# Substitutions in a minibinder against a peptidyl-prolyl isomerase

The binder covers a surface where aromatic and polar side chains rise from a few strands, bordered by a short helix and loops rich in glycine and lysine. This surface belongs to a eukaryotic peptidyl-prolyl cis-trans isomerase, and the 65-residue minibinder meets it mainly with its second and third helices.

Target sequence: MSLSIHTNYGDIKIELFCYEVPKTCKNFLALCASGYYDNTKFHKNIKGFAIQGGDPTNTGKGGQSIYGKYFEDEFDSTLKHDKRGIVSMANKGKPNTNGSQFFITYSRQPHLNGIYPVFGKVIDGMDVLSVLENEPVGEKSRPIKDIIIETITIHANPIAEEESVDN

Starting binder: DEEDEKALRKILKFRKETGPEKKLKKQAKKMLKSGRGKKEKKKILIALKFAKEQRENDPDADDDD

Predicted starting complex, target first:
Amino acid sequence: MSLSIHTNYGDIKIELFCYEVPKTCKNFLALCASGYYDNTKFHKNIKGFAIQGGDPTNTGKGGQSIYGKYFEDEFDSTLKHDKRGIVSMANKGKPNTNGSQFFITYSRQPHLNGIYPVFGKVIDGMDVLSVLENEPVGEKSRPIKDIIIETITIHANPIAEEESVDN
Amino acid sequence: DEEDEKALRKILKFRKETGPEKKLKKQAKKMLKSGRGKKEKKKILIALKFAKEQRENDPDADDDD
Repeated sequence: MSLSIHTNYGDIKIELFCYEVPKTCKNFLALCASGYYDNTKFHKNIKGFAIQGGDPTNTGKGGQSIYGKYFEDEFDSTLKHDKRGIVSMANKGKPNTNGSQFFITYSRQPHLNGIYPVFGKVIDGMDVLSVLENEPVGEKSRPIKDIIIETITIHANPIAEEESVDN
Repeated sequence: DEEDEKALRKILKFRKETGPEKKLKKQAKKMLKSGRGKKEKKKILIALKFAKEQRENDPDADDDD
């Protein structure tokens, strides 16, 4: 399963690890499909570390999951913050406080393994990610010029496309 | 890198932490003992600040933090 995040700076395409972390991927896909992330901001951008967004209040304090306010950490030992473009859930500084906020790494962050749940990776738009990384930020690493998720396109599942052959 | 190590030791002094901060502090202690990784020291410092700001954004945080 893959999707494209359409930002005012360009498109970032993400592959989701739906087999390894199905609960986390189901939440993210449902929030994307419902428009929950539409016109939200990446409100925190830390060069060399990560960019974070997915809060419909744009304050850093909001966001909910489809399961309720929070859901439990879903870790898979094969999924690691081992490169640029890893997509992982943000939280409220406590275990099992996943809502809707997520971040994309700018570099390998192995010390985050087992702390923030990895659920995807960037598969296209690394040039866009590089543009975002160099955008100026103010206090609490908030972009001075808003970086906006305008809309999200969910791409057909490769398995679903194969199954749709002439029924 | 001397400034980074001083900053890490200052952070490790505080005991009021939750899950992510606690785990990151444990990793920072290991790294300081080994004496390696100037780049890794900066990464963990940034990660600790990231985790601290998440805790500060928790509307349900209580006073015993």

All structures and effects on binding here are computed rather than measured, reflecting how a structure prediction model judges the interface. Each candidate is compared with the template, the best design so far. Target residues are marked as such, and all others belong to the binder.

## A51→M and E56→Y

Does helix 3 benefit from the larger side chains of A51→M and E56→Y? Predicted affinity is lower. A51 only grazes the target, whereas M51 rests against target H111 and I115. Y56 makes little contact. Q54 gains hydrogen bonds, but P20 and K23 lose packing, so the added bulk may unsettle helix 2.

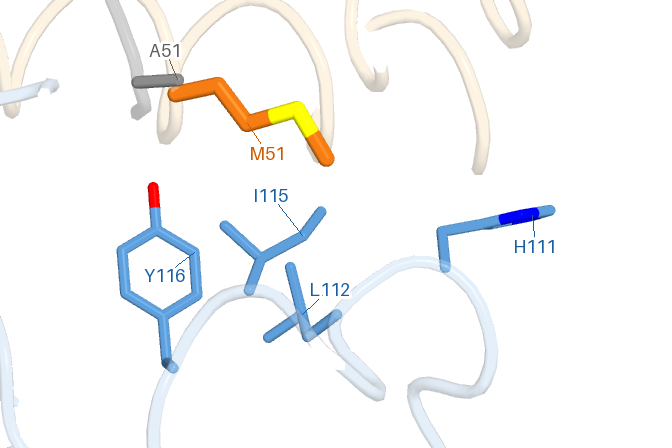
A51→M near target H111 and I115, with the old side chain gray, the new one orange and target residues blue. Only one of the repeated predictions is pictured each time, with dashes for its possible hydrogen bonds; the text goes by what most predictions agree on, which may be fewer bonds.

## T18→S and P20→A

What happens when T18→S and P20→A trim the start of helix 2 and the loop before it? The pair is computed to be favorable and enters the template. A20 gives up proline's contacts with target K94, I115 and Y116, but S18, G19 and A20 all now hydrogen-bond to the backbone of target G93. Proline lacks a backbone NH, so replacing it plausibly helps this helix end pair with the target loop.

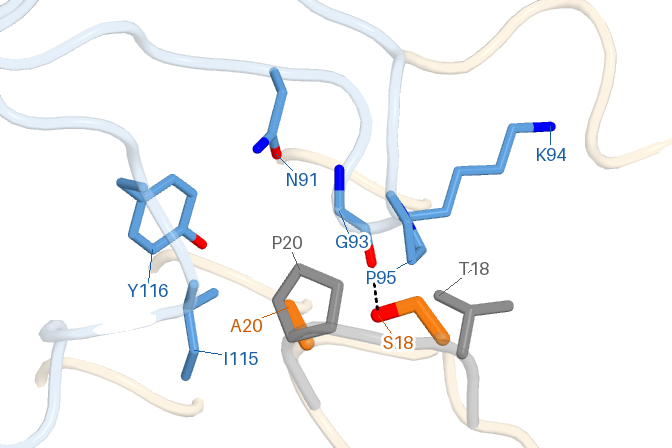
T18→S and P20→A beside target G93, K94 and P95.

## A20→V and D58→G

How does A20→V in helix 2 fare alongside D58→G in the tail? This candidate has lower predicted affinity. V20 recovers the packing that proline had, yet G19 loses its hydrogen bond to target G93. Glycine also removes D58's salt bridge with target K94. The extra packing apparently cannot repay these polar losses.

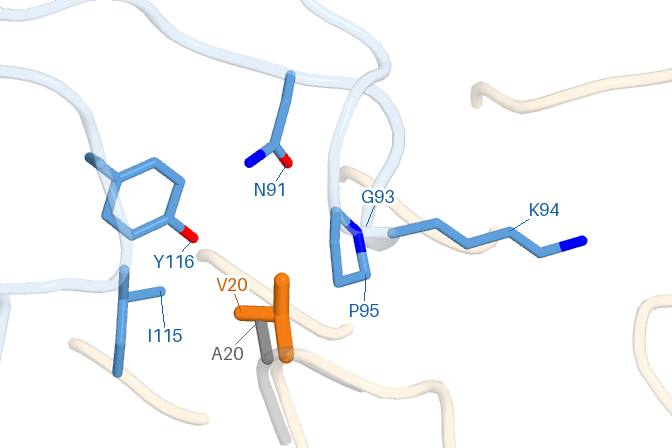
A20→V among target G93, K94, I115 and Y116.

## Q27→V and F50→W

What comes of Q27→V in helix 2 with F50→W in helix 3? Predicted affinity is about the same, so the template stays. W50 keeps most of phenylalanine's packing, adds target I46 and L112, and hydrogen-bonds to target Q52. V27, however, loses glutamine's hydrogen bond to the backbone of target H111. A gain and a loss may be cancelling.

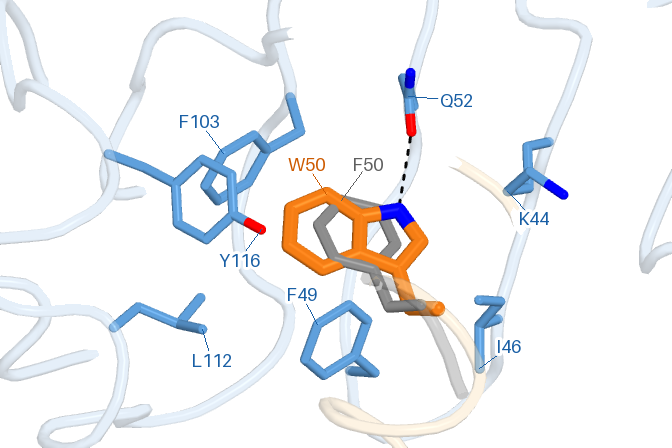
F50→W surrounded by target F49, Q52, F103, L112 and Y116.

## I44→N and N57→Q

Do the new amides of I44→N and N57→Q suit helix 3? They are computed to be strongly unfavorable, and the binder can no longer be placed reliably. In the template, I44 lies against target H111, and N57 against target G60 and K61. Losing a hydrophobic partner for the histidine ring is a possible cause, though the longer Q57 could also contribute.

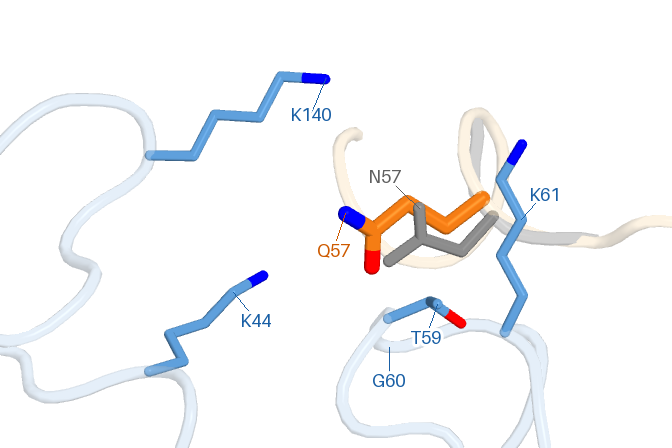
N57→Q near target G60 and K61.

## K23→R and E56→D

Does it matter if K23→R in helix 2 and E56→D in helix 3 alter shape while keeping charge? The pair is computed to be roughly neutral and is not kept. R23 still touches target I115 and adds a hydrogen bond to the backbone of target G114. The shorter D56 loses glutamate's salt bridge with target K140, perhaps offsetting that gain.

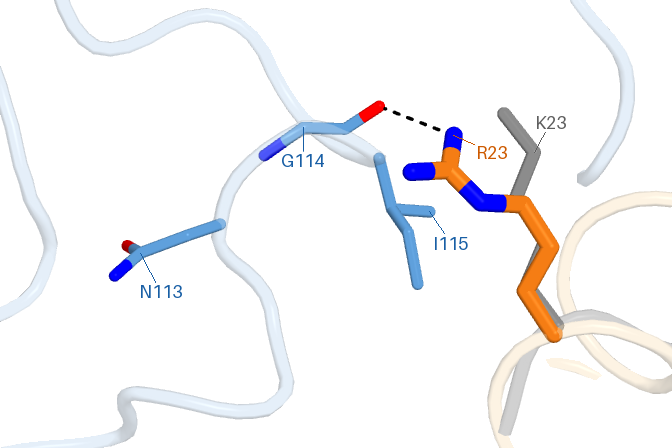
K23→R beside target G114 and I115.

## Q54→N and D64→W

What follows from Q54→N in helix 3 and D64→W in the tail? Predicted affinity comes out lower. N54 retains contact with target K92 and a hydrogen bond to target Y116, but no longer packs against that tyrosine. Position 64 has no lasting contact in either form, which suggests that glutamine's extra methylene matters.

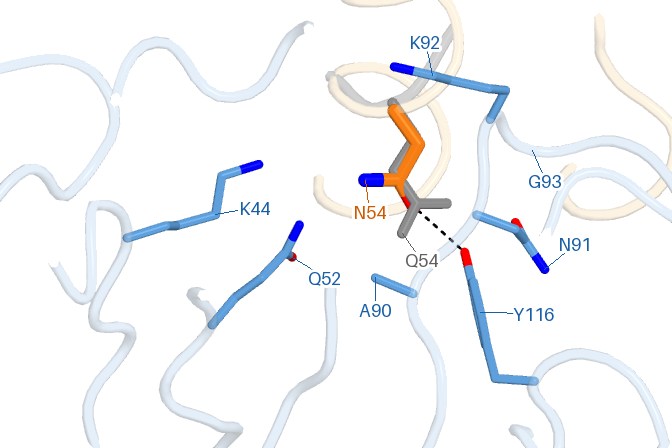
Q54→N near target K92 and Y116.

## I44→L and E56→D

How does helix 3 respond to I44→L with E56→D? Predicted affinity is essentially unchanged, and the template stands. Leucine meets target H111 as isoleucine does, suggesting some freedom in hydrophobic shape. The salt bridge to target K140 again disappears without an evident penalty, so it may contribute little.

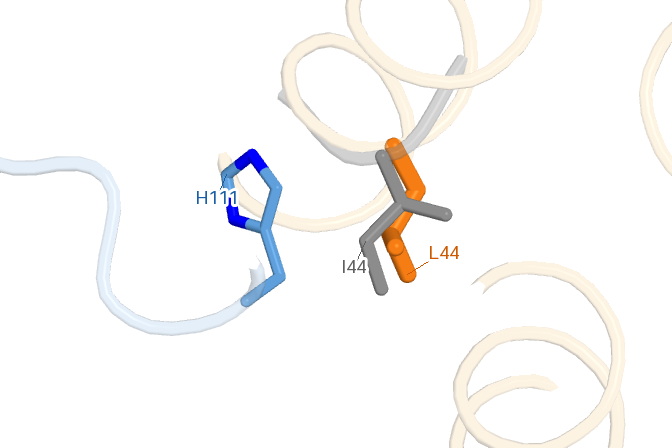
I44→L beside target H111.

## A20→L and Q27→M

Is a more hydrophobic helix 2, through A20→L and Q27→M, an advantage? Predicted affinity is far lower. L20 reaches target P95 and I115, but positions 19 and 20 both lose their backbone hydrogen bonds to target G93. M27 still touches target H111 but cannot replace glutamine's hydrogen bond. Leucine probably crowds the helix end away from the loop, although either substitution could be costly.

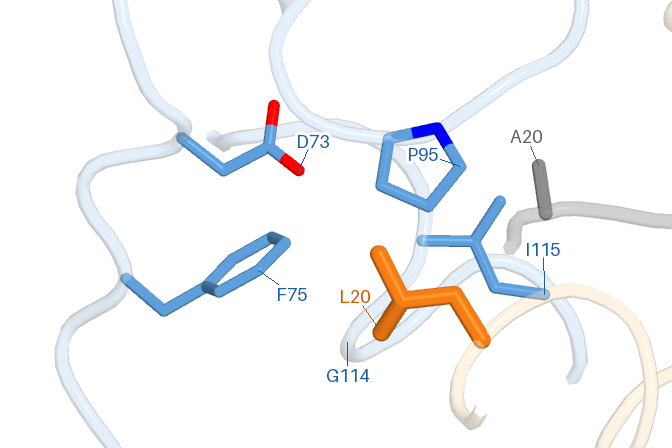
A20→L near target P95 and I115, with the old binder laid onto the new pose.

## Q27→V and F50→I

What if Q27→V is paired with F50→I? The combination is computed to be highly unfavorable, with no dependable bound arrangement. Because V27 is tolerated alongside W50, the difference points to position 50. Isoleucine presumably cannot fill the space that an aromatic ring occupies among target F49, F103 and Y116.

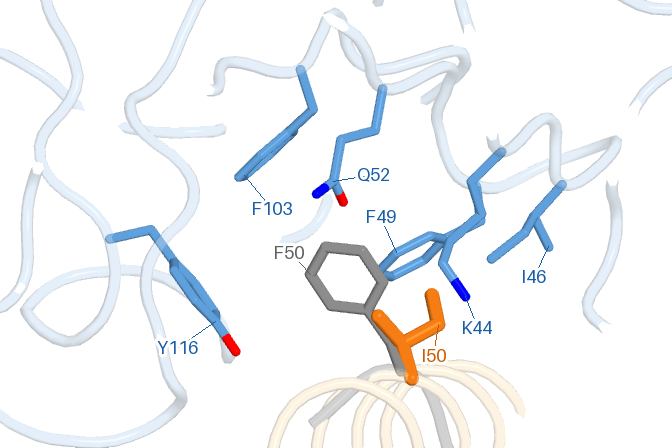
F50→I among target F49, F103 and Y116, with the candidate laid onto the template's pose.

## I46→Q and Q54→R

Can helix 3 make use of the added polarity of I46→Q and Q54→R? The substitutions are computed to be unfavorable. Q46 preserves contact with target F49. R54 trades target Y116 for hydrogen bonds to target G60, A90, N91 and Q101, while bringing its positive charge close to target K92. S18 also lets go of target G93. Repulsion and lost contacts may outweigh the new bonds.

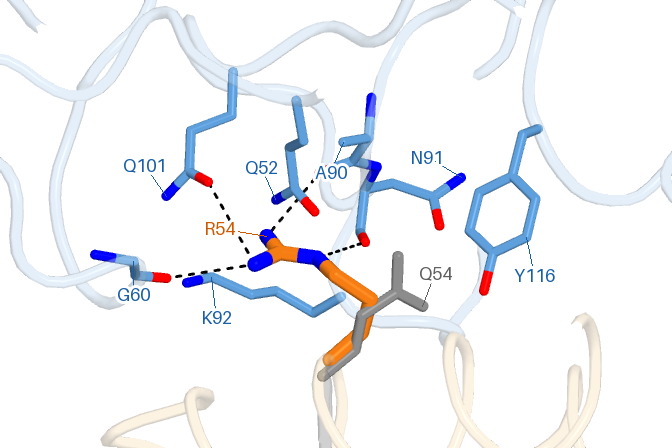
Q54→R among target A90, N91, K92, Q101 and Y116.

## G19→D and K29→R

Where do G19→D and K29→R, both in helix 2, take the design? Predicted affinity is higher, and this candidate becomes the template. D19 keeps the backbone hydrogen bond to target G93 and adds packing against target P95. Aspartate also generally suits a helix's first turn. Position 29 makes no sustained target contact before or after, so D19 is the likelier contributor, though it is not tested alone.

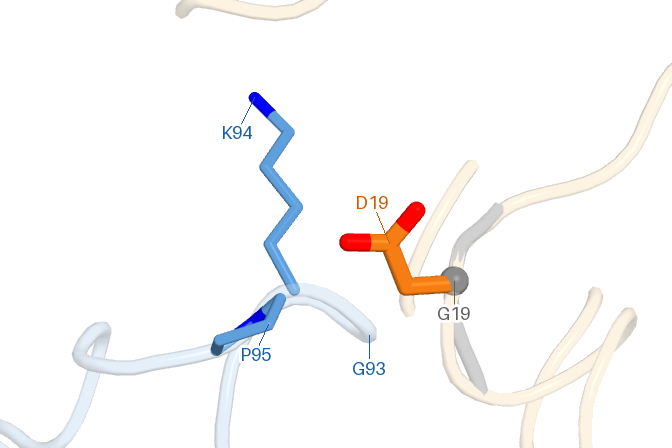
G19→D beside target G93, K94 and P95.

## L24→A and Q27→L

What is the effect of moving a leucine along helix 2 with L24→A and Q27→L? Predicted affinity is much lower, and the binder's placement becomes uncertain. In the template, L24 spans target H111 and I115, while Q27 hydrogen-bonds to that histidine's backbone. Alanine has little reach and leucine's side chain has no donor, so two neighboring supports probably vanish together.

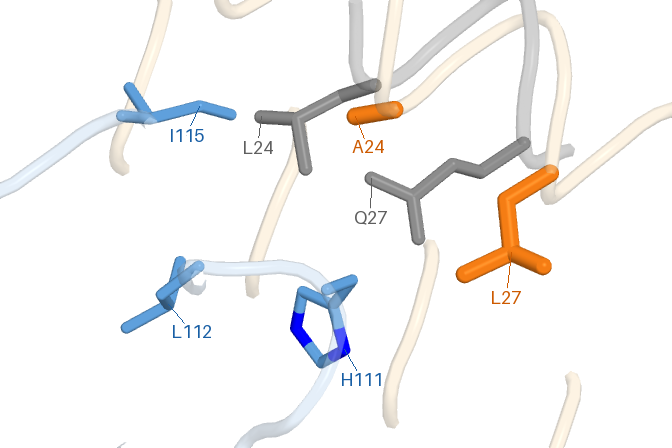
L24→A and Q27→L near target H111, L112 and I115.

## I44→T and I46→W

How do I44→T and I46→W compare with the two isoleucines in helix 3? They are computed to be very unfavorable. The small, polar T44 only brushes target H111, where isoleucine packs against it. W46 keeps target F49 and adds target G48. Poorer coverage of the histidine may be responsible, but tryptophan's bulk cannot be excluded.

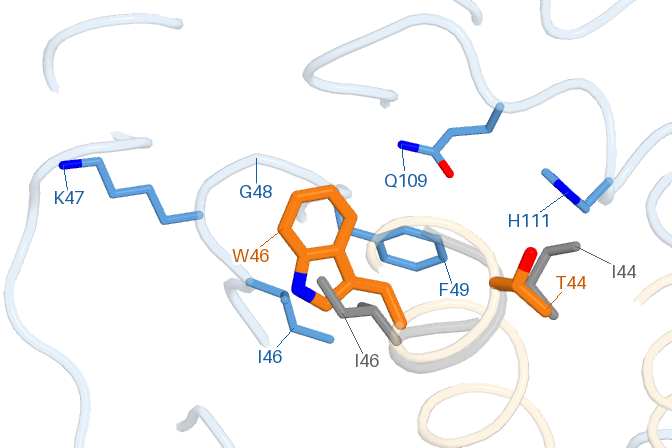
I44→T and I46→W near target G48, F49 and H111.

## D1→M and I44→M

What do two methionines bring, D1→M at the N terminus and I44→M in helix 3? Predicted affinity is higher, and both join the template. Position 1 has no stable target contact, and M44 lies against target H111 as isoleucine does. A few contacts elsewhere disappear, including S18's hydrogen bond to target G93. Flexible methionine may fit the histidine better, but the contacts do not explain the gain.

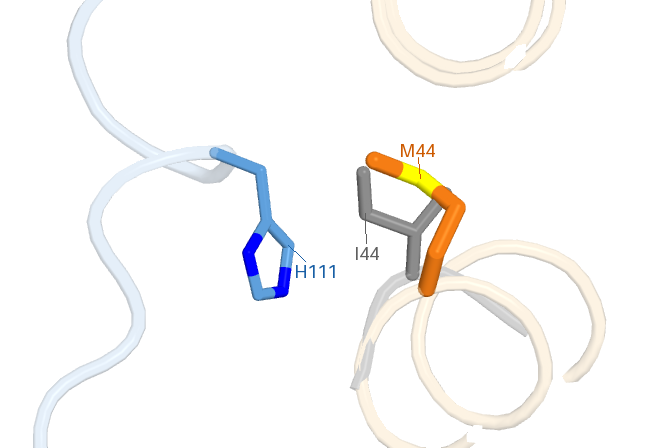
I44→M beside target H111.

## Q54→I and A61→I

Does isoleucine suit helix 3 and the tail, as Q54→I and A61→I? This candidate's predicted affinity is far lower. I54 keeps the packing against target K92 and Y116 but cannot hydrogen-bond to the tyrosine. I61 loses alanine's faint contact with target K94, and K43 and N57 each lose some packing. The missing hydrogen bond is a plausible part of the cost.

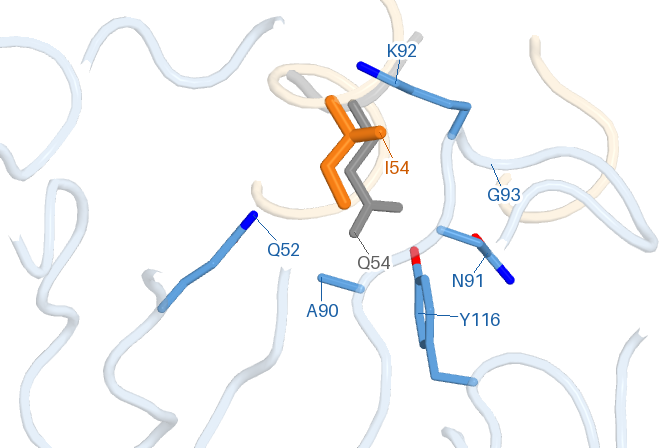
Q54→I near target N91, K92 and Y116.

## What this target wants from a binder

The best design carries D1→M, T18→S, G19→D, P20→A, K29→R and I44→M. Its predicted affinity is far higher than that of the starting binder, and its interface is modelled with confidence.

Final binder: MEEDEKALRKILKFRKESDAEKKLKKQARKMLKSGRGKKEKKKMLIALKFAKEQRENDPDADDDD

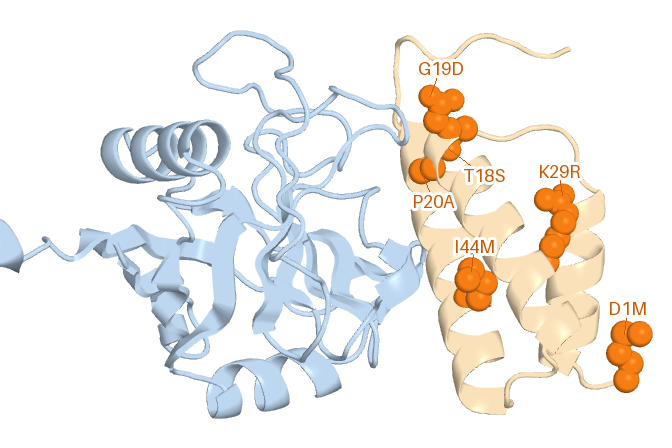
The whole final complex, with the target pale blue, the binder pale orange and side chains that differ from the start as orange spheres.

On helix 2, the predictions favor backbone hydrogen bonds to target G93, with aspartate at 19 and a small alanine at 20. Around target H111, they favor keeping L24 and Q27 and placing a sizeable hydrophobic side chain at 44, where the best design has methionine.

Further along helix 3, they favor an aromatic ring at 50, either phenylalanine or tryptophan, among target F49, F103 and Y116. Glutamine at 54 both packs against and hydrogen-bonds to target Y116, a combination that none of its replacements achieves. Acidic E53, D58 and D60 complete the modelled interface by pairing with target lysines.

Since substitutions come in pairs, most individual preferences remain inferences. With that caution, the predictions favor avoiding bulk at 20, small polar residues at 44, isoleucine at 50, and shorter, positively charged or purely hydrophobic side chains at 54.